# Shaping a nanobody against a Natronoarchaeum protein

Our target is a halobacterial output domain-containing protein from Natronoarchaeum.

Target sequence: MSDGSDDRDTGRRFTFDPDEQPSTVVTEAVAEVRDLEQDELPPLYDAIDGDRLDDVVRSDDPLPAGEPVRVRFRYAGCEITVTSHGAITVSEVDSDDDR

Starting nanobody: QVQLVESGGGLVQAGGSLRLSCAVSGRTFRIYGMGWFRQAPGKEREFVAGIRWEDGSTYVADSAKGRFTISRDNAKNSVYLQMDSLKPEDTALYYCAATVLTPLGNNDAVVSRDYWGQGTQVTVSS

Predicted starting complex, target first:
Amino acid sequence: MSDGSDDRDTGRRFTFDPDEQPSTVVTEAVAEVRDLEQDELPPLYDAIDGDRLDDVVRSDDPLPAGEPVRVRFRYAGCEITVTSHGAITVSEVDSDDDR
Amino acid sequence: QVQLVESGGGLVQAGGSLRLSCAVSGRTFRIYGMGWFRQAPGKEREFVAGIRWEDGSTYVADSAKGRFTISRDNAKNSVYLQMDSLKPEDTALYYCAATVLTPLGNNDAVVSRDYWGQGTQVTVSS
């Protein structure tokens, strides 16, 4: 449960439109956060099945209370959160945490 | 899929106590956290208390500190809200909520979903 100042407010925010695949926007967002070209990133599928991500996040089967689905994973030195409402949050992971 | 079943609401005099219960049932799941929110007529829904499942850490809203205690029973996937020294201002519909985690594939990726109960009424008379 969150209070008013939880960890979900950190990192850089991006969005994806209904006609975009979340998996594609993730790689673009991470490249921007890391200040890298996309071809310098490791393949997304090493971290997450992009088709599964897209399917889960773009589903029109909302939870009973209409709450968004959220997927969290690590990719290319970042922690990423993608929501079914079209939000992507990307935070660089502190190497001292090693998690 | 996942269902939350609430109980324990009712009518009580000021200064009294109530204990709310909420059980999570359904298909295979892992609970990240559970808690209680409330909504009085004409007000926004507000956080009351929560408990993180991994380590049992609890969080209680300022309006409830010292009067309400949240606890859990891991074996029953249940959370409880002990409400003591109740005030008329505590009158509200109390909702149980749970954040449930499901692995996505064979990676470390996790799908997080929030589930809500239908609410249980607490009415505190003066």

Every structure and binding outcome here is computed, and none is measured.

## CDR3 along the target's strand

We begin in the binder's CDR3 loop, with isoleucine in place of Leu101, threonine in place of Val110 and glutamate in place of Ser112. With this mutant, predicted binding gets better. Positions 110 and 112 keep their backbone hydrogen bonds to the target's Arg72 and Arg70, and position 101 has no lasting contact either way. Glu112 adds salt bridges to the target's Arg8 and Arg70, although the target's like-charged Asp6 is nearby. An acid between arginines is a plausible gain, but the mutations arrive together, and all three go into the running best.

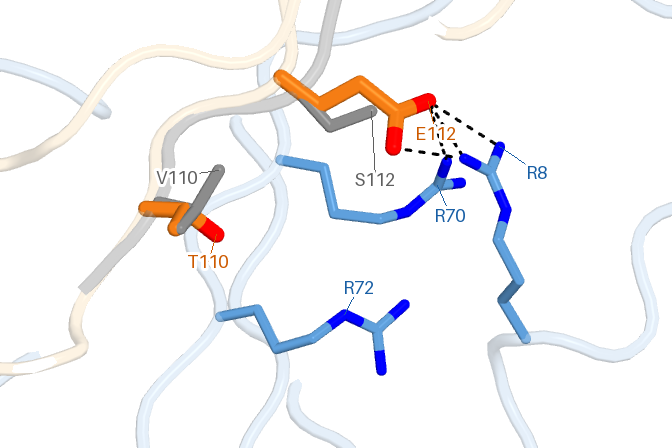
Glutamate in place of Ser112 and threonine in place of Val110 near the target's Arg8, Arg70 and Arg72, with old side chains gray, new ones orange and target residues blue. Dashes in these pictures mark polar contacts in a single prediction; a bond that most other predictions lack is treated as absent in the text.

Take alanine in place of Tyr32, valine in place of Thr110, isoleucine in place of Val111 and glutamine in place of Glu112. The model says this greatly weakens the interface. Position 32, in CDR1, loses the target's Arg8, while positions 110 and 111 keep their partners. Gln112 lies against the target's Arg70 and Arg72 but, being neutral, cannot form salt bridges, which may be part of the cost.

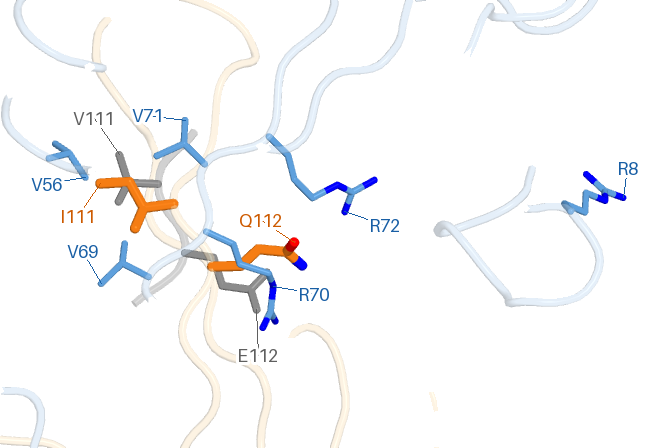
Glutamine in place of Glu112 and isoleucine in place of Val111, with the target's Arg8, Val56, Arg70 and Arg72.

The thing to know about tryptophan in place of Thr110 is that it sharply weakens the predicted interaction. The backbone bond to the target's Arg72 survives, and the big ring finds no new partner. The contacts don't explain so large a drop.

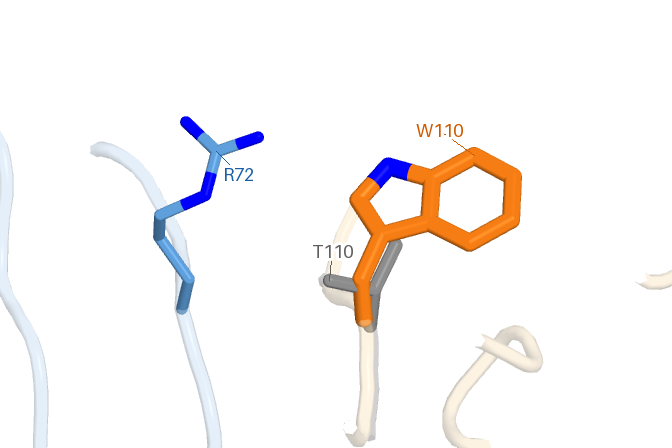
Tryptophan in place of Thr110, beside the target's Arg72.

## The hydrophobic patch and the neighboring strand

Put arginine in place of Leu104, glutamine in place of Tyr32, valine in place of Gly105 and glutamate in place of Arg113, and we expect a far poorer binder than the running best. Beforehand, Leu104 rests on the target's Ile48 and Arg52, and Arg113 on its Val69. The mutant cannot be placed reliably, so we have no new contacts to read. A positive charge facing the target's Arg52 is one possible problem.

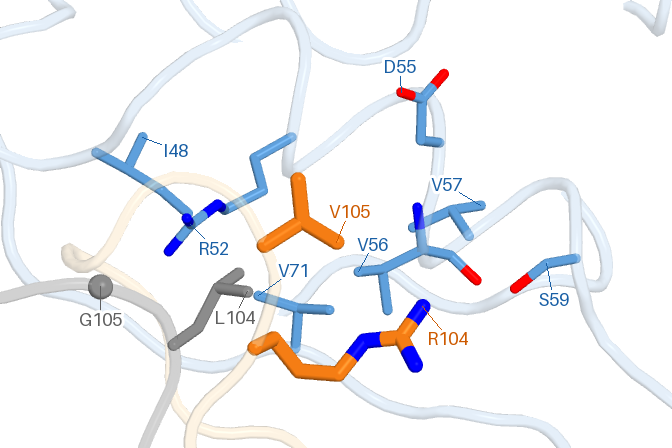
Arginine in place of Leu104 and valine in place of Gly105, overlaid on the earlier pose near the target's Ile48, Arg52 and Val56.

The mutant with phenylalanine in place of Leu104 is predicted to be affinity-enhancing. Leucine reaches the target's Ile48 and Arg52; the ring keeps those and also meets its Leu53, Val56 and Val71. The larger, flat side chain seems to fill a mostly hydrophobic patch between helix and strand. Phe104 joins the running best.

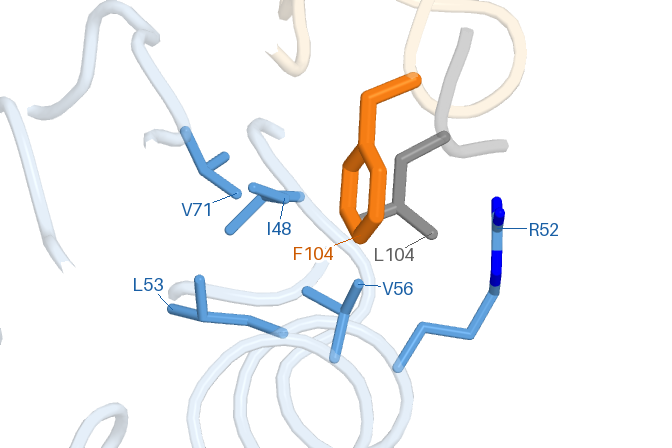
Phenylalanine in place of Leu104, among the target's Ile48, Arg52, Leu53, Val56 and Val71.

Provided we have valine in place of Thr110, the binder's hold is expected to loosen a great deal. The backbone bond to the target's Arg72 stays. Elsewhere, new salt bridges appear and the binder's Val111 leaves the target's Val71, so the contacts give no clear answer. Valine has nearly threonine's shape, which suggests that the hydroxyl matters.

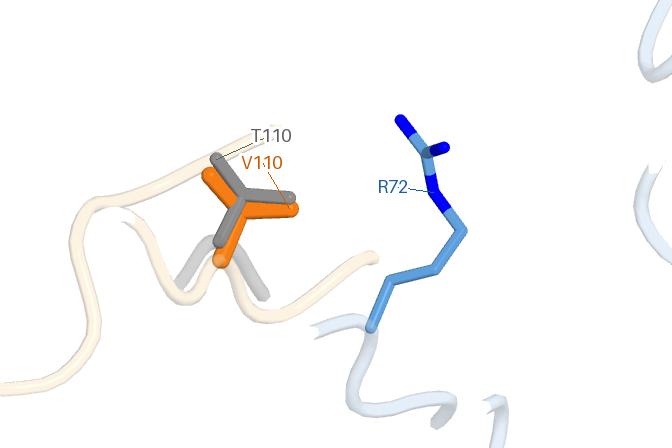
Valine in place of Thr110, beside the target's Arg72.

Now, when it comes to glycine in place of Phe104, tyrosine in place of Gly105, alanine in place of Glu112 and leucine in place of Asp114, predicted binding gets much worse. No trustworthy arrangement of the complex emerges. We lose both the ring in the patch and the side chain lying along the target's Arg70, and either could contribute.

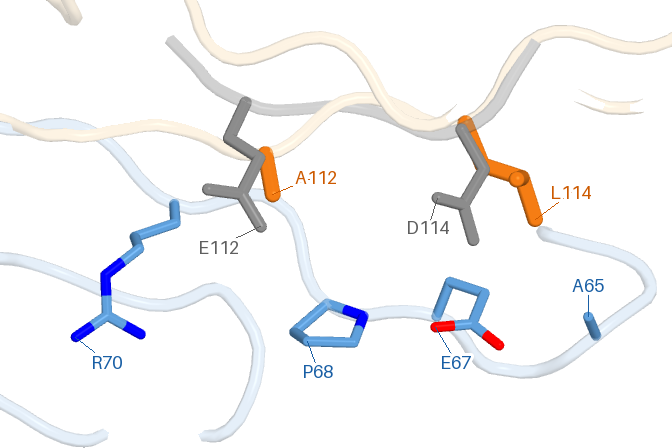
Alanine in place of Glu112 and leucine in place of Asp114, overlaid on the earlier pose near the target's Glu67 and Arg70.

Next is proline in place of Thr110, which the model says severely weakens the interface. Proline has no amide hydrogen to donate and restricts the backbone, so it probably disrupts pairing with the strand. Indeed, the binder shifts, and its backbone bonds to the target's Arg72 and Arg70 both disappear.

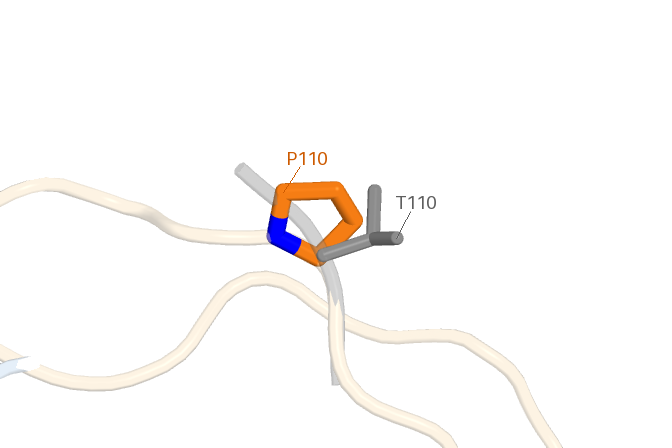
Proline in place of Thr110, with the old binder overlaid on the new pose.

What to know about isoleucine in place of Phe104 is that the computed interaction becomes much weaker. Isoleucine keeps the target's Arg52 and Val56 but misses its Ile48, Leu53 and Val71. The binder moves, and its Asn107 loses a hydrogen bond to the backbone of the target's Ala47. Apparently this patch needs reach and shape as well as hydrophobicity.

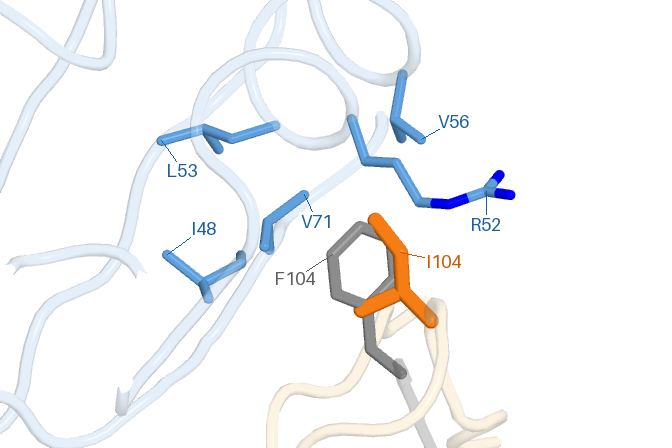
Isoleucine in place of Phe104, with the target's Ile48, Arg52, Leu53, Val56 and Val71.

## The edges of the interface

With isoleucine in place of Asp114, we likely have a better binder than the running best, by prediction. Aspartate puts a negative charge close to the target's Glu67, whereas isoleucine only grazes that residue. The gain therefore looks like relief from repulsion more than new packing. We carry Ile114 forward.

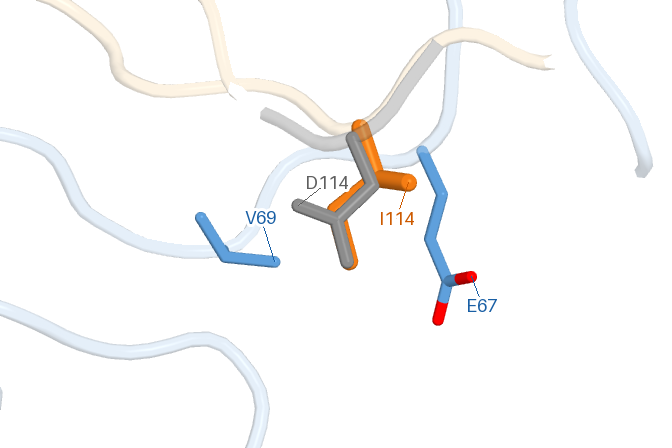
Isoleucine in place of Asp114 near the target's Glu67 and Val69, with the old binder overlaid on the new pose.

The mutant with leucine in place of Phe104, serine in place of Glu112 and aspartate in place of Ile114 is modelled as strongly affinity-lowering. All three restore starting residues. In a shifted pose, Leu104 reaches only the target's Ile48, Ser112 keeps just the backbone bond to its Arg70, and Asp114 again faces its Glu67.

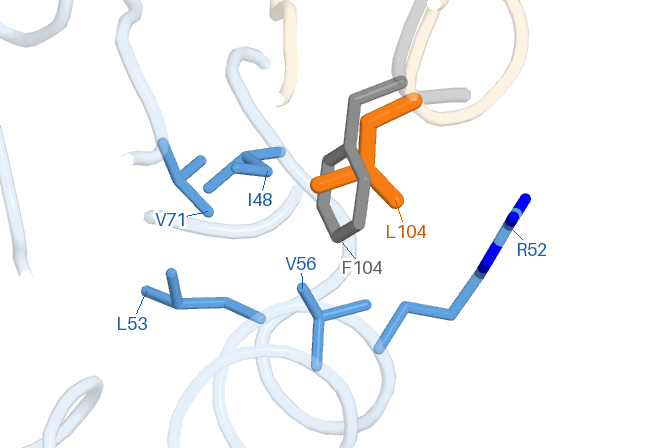
Leucine in place of Phe104, with the target's Ile48, Arg52, Leu53, Val56 and Val71.

Given asparagine in place of Thr28, leucine in place of Gly33, aspartate in place of Glu54 and lysine in place of Asn106, the binder's hold is predicted to tighten. The first three, in CDR1 and CDR2, have no lasting target contact before or after. Lys106 gains a hydrogen bond, which asparagine lacks, to the backbone of the target's Tyr45 in a helix. That may help, but the pose also shifts, and no mutation is tested alone. All four enter the running best.

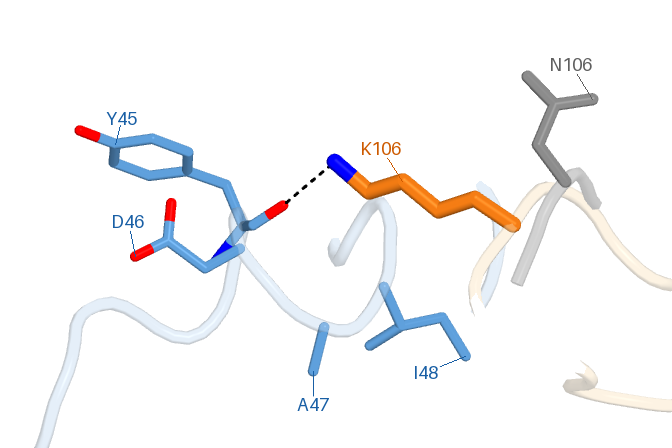
Lysine in place of Asn106, near the target's Tyr45, Asp46, Ala47 and Ile48.

Now, with arginine in place of Lys106, tyrosine in place of Thr110 and valine in place of Arg113, predicted binding gets far worse. The old residues bond to the target's Tyr45 and Arg72 and brush its Val56 and Pro68. The new pose is too uncertain to interpret, though a ring at 110 recalls the tryptophan result.

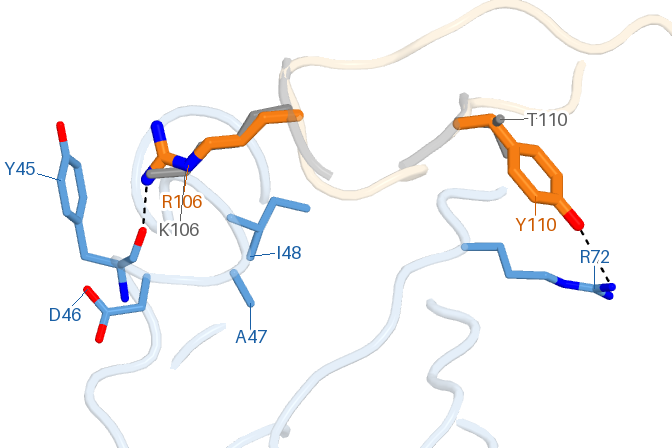
Tyrosine in place of Thr110 and arginine in place of Lys106, with the target's Tyr45 and Arg72.

## The middle and base of CDR3

For threonine in place of Ala109, the model says the interface weakens. Both residues sit against the target's Phe73, but the binder's Phe104 now loses the target's Leu53. Perhaps the branched side chain crowds a snug spot and disturbs the packing nearby.

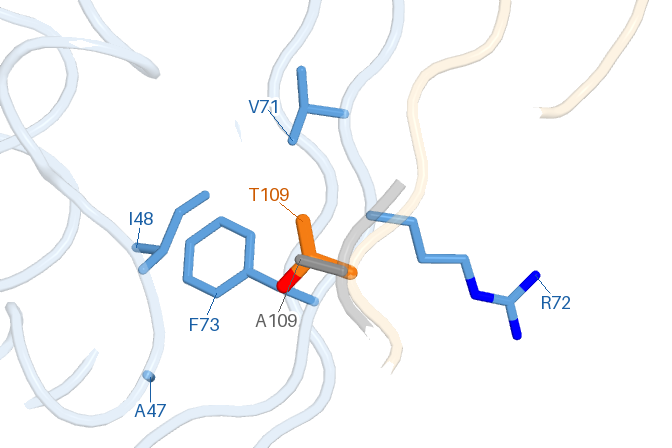
Threonine in place of Ala109, near the target's Ile48, Val71 and Phe73.

The thing about leucine in place of the binder's Arg52, valine in place of Phe104 and threonine in place of Ile114 is that together they greatly weaken the predicted interaction. Binder position 52 stays out of steady contact, and Thr114 leans on the target's Glu67. Val104 retains only the target's Arg52, so the vacated patch is the likeliest cause.

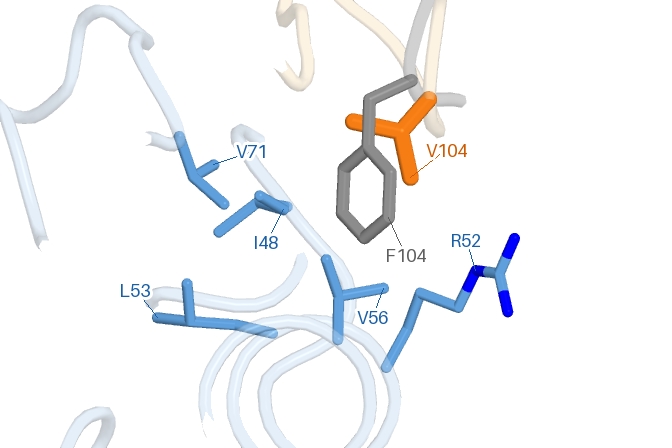
Valine in place of Phe104, with the target's Ile48, Arg52, Leu53, Val56 and Val71.

Arginine in place of Ala109: we expect a much poorer binder than the running best. Alanine tucks a methyl group against the target's Phe73, and with arginine the model settles on no dependable pose. As with threonine, lack of room is a reasonable guess.

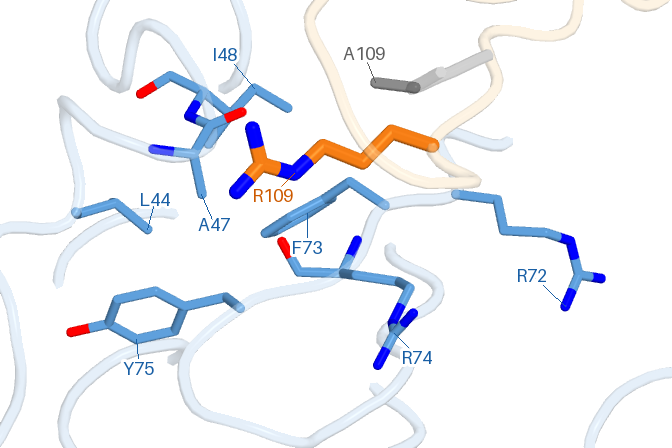
Arginine in place of Ala109, overlaid on the earlier pose near the target's Ile48, Phe73 and Tyr75.

The mutant with alanine in place of Tyr32, glutamate in place of Thr99, valine in place of Thr110 and glutamate in place of Ile114 is computed to be affinity-lowering. Glu99 gains a salt bridge to the target's Arg70, and Val110 adds packing against its Arg72. Those gains seem outweighed: position 32 loses the target's Arg8, position 110 loses its hydroxyl, and Glu114 brings negative charge back beside the target's Glu67.

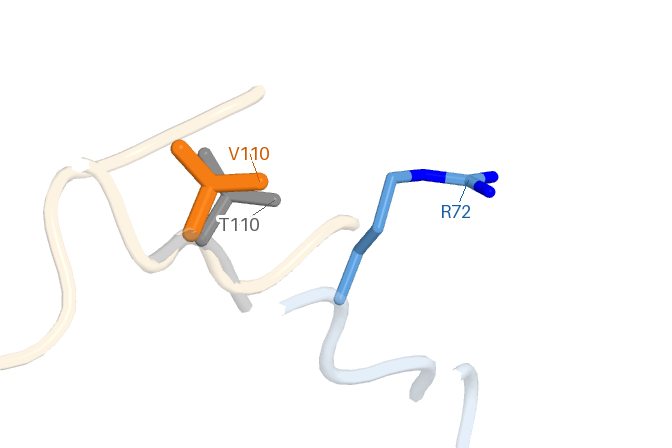
Valine in place of Thr110, next to the target's Arg72.

Provided we have alanine in place of Thr99, the modelled hold loosens sharply. Neither residue steadily touches the target, although the binder's Glu112 stops lying against the target's Arg70. Thr99 may support the loop from its base, but the contacts cannot establish that.

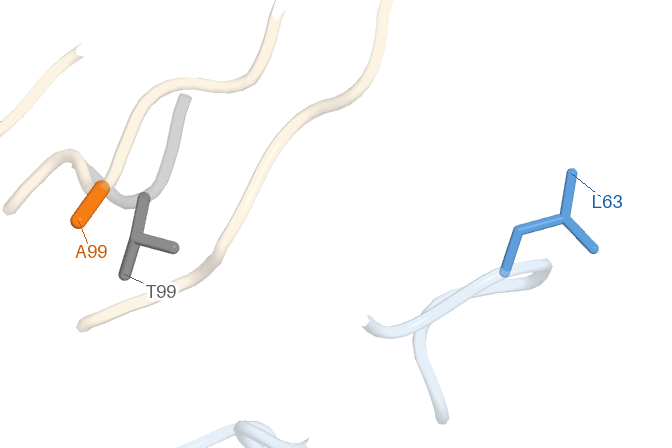
Alanine in place of Thr99, with the target's Leu63.

Now, when it comes to alanine in place of Tyr32, glutamate in place of Asp54, glycine in place of Lys106 and tryptophan in place of Ile114, predicted binding gets worse. Trp114 hydrogen-bonds to the target's Glu67 and rests against it and Pro68, while position 54 remains out of contact. But positions 32, 106 and 112 lose side-chain contacts with the target's Arg8, Tyr45 and Arg70, respectively, which may cost more than tryptophan adds.

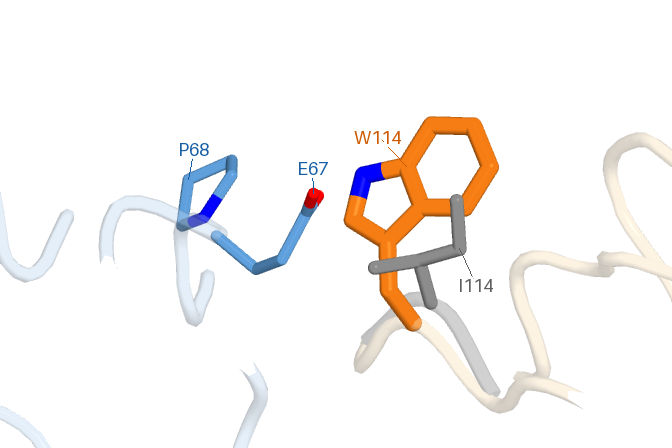
Tryptophan in place of Ile114 near the target's Glu67 and Pro68, with the old binder overlaid on the new pose.

## The whole interface

The overall best design carries Asn28, Leu33, Asp54, Ile101, Phe104, Lys106, Thr110, Glu112 and Ile114. It is predicted to bind far better than the starting nanobody, and its interface is modelled with confidence.

Final sequence: QVQLVESGGGLVQAGGSLRLSCAVSGRNFRIYLMGWFRQAPGKEREFVAGIRWDDGSTYVADSAKGRFTISRDNAKNSVYLQMDSLKPEDTALYYCAATVITPFGKNDATVERIYWGQGTQVTVSS

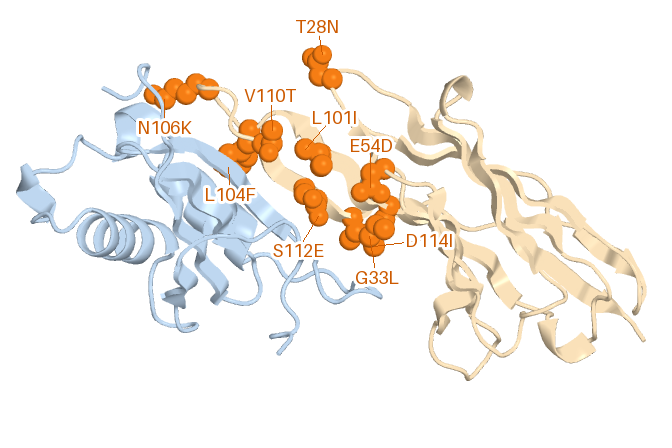
The final complex, with the target pale blue, the binder pale orange and side chains that differ from the start as orange spheres.

So what does this target want? The predictions favor a CDR3 whose backbone pairs with the target's Arg72 and Arg70, using a small, polar threonine at 110 and a glutamate at 112. That glutamate, only ever changed alongside other residues, also forms a salt bridge to the target's Arg8, against which the binder's Tyr32 rests. They favor phenylalanine at 104 to span the hydrophobic patch, a small alanine at 109 against the target's Phe73, and an uncharged isoleucine at 114. The binder's Val111 adds packing on the target's Val71, and its Lys106 and Asn107 hydrogen-bond to the target's backbone from Tyr45 to Ala47.

The same predictions argue against smaller aliphatic side chains at 104, extra bulk at 109, valine, proline or an aromatic ring at 110, and an acid at 114 facing the target's Glu67. They also favor keeping the binder's Thr99, even though it makes no lasting contact with the target.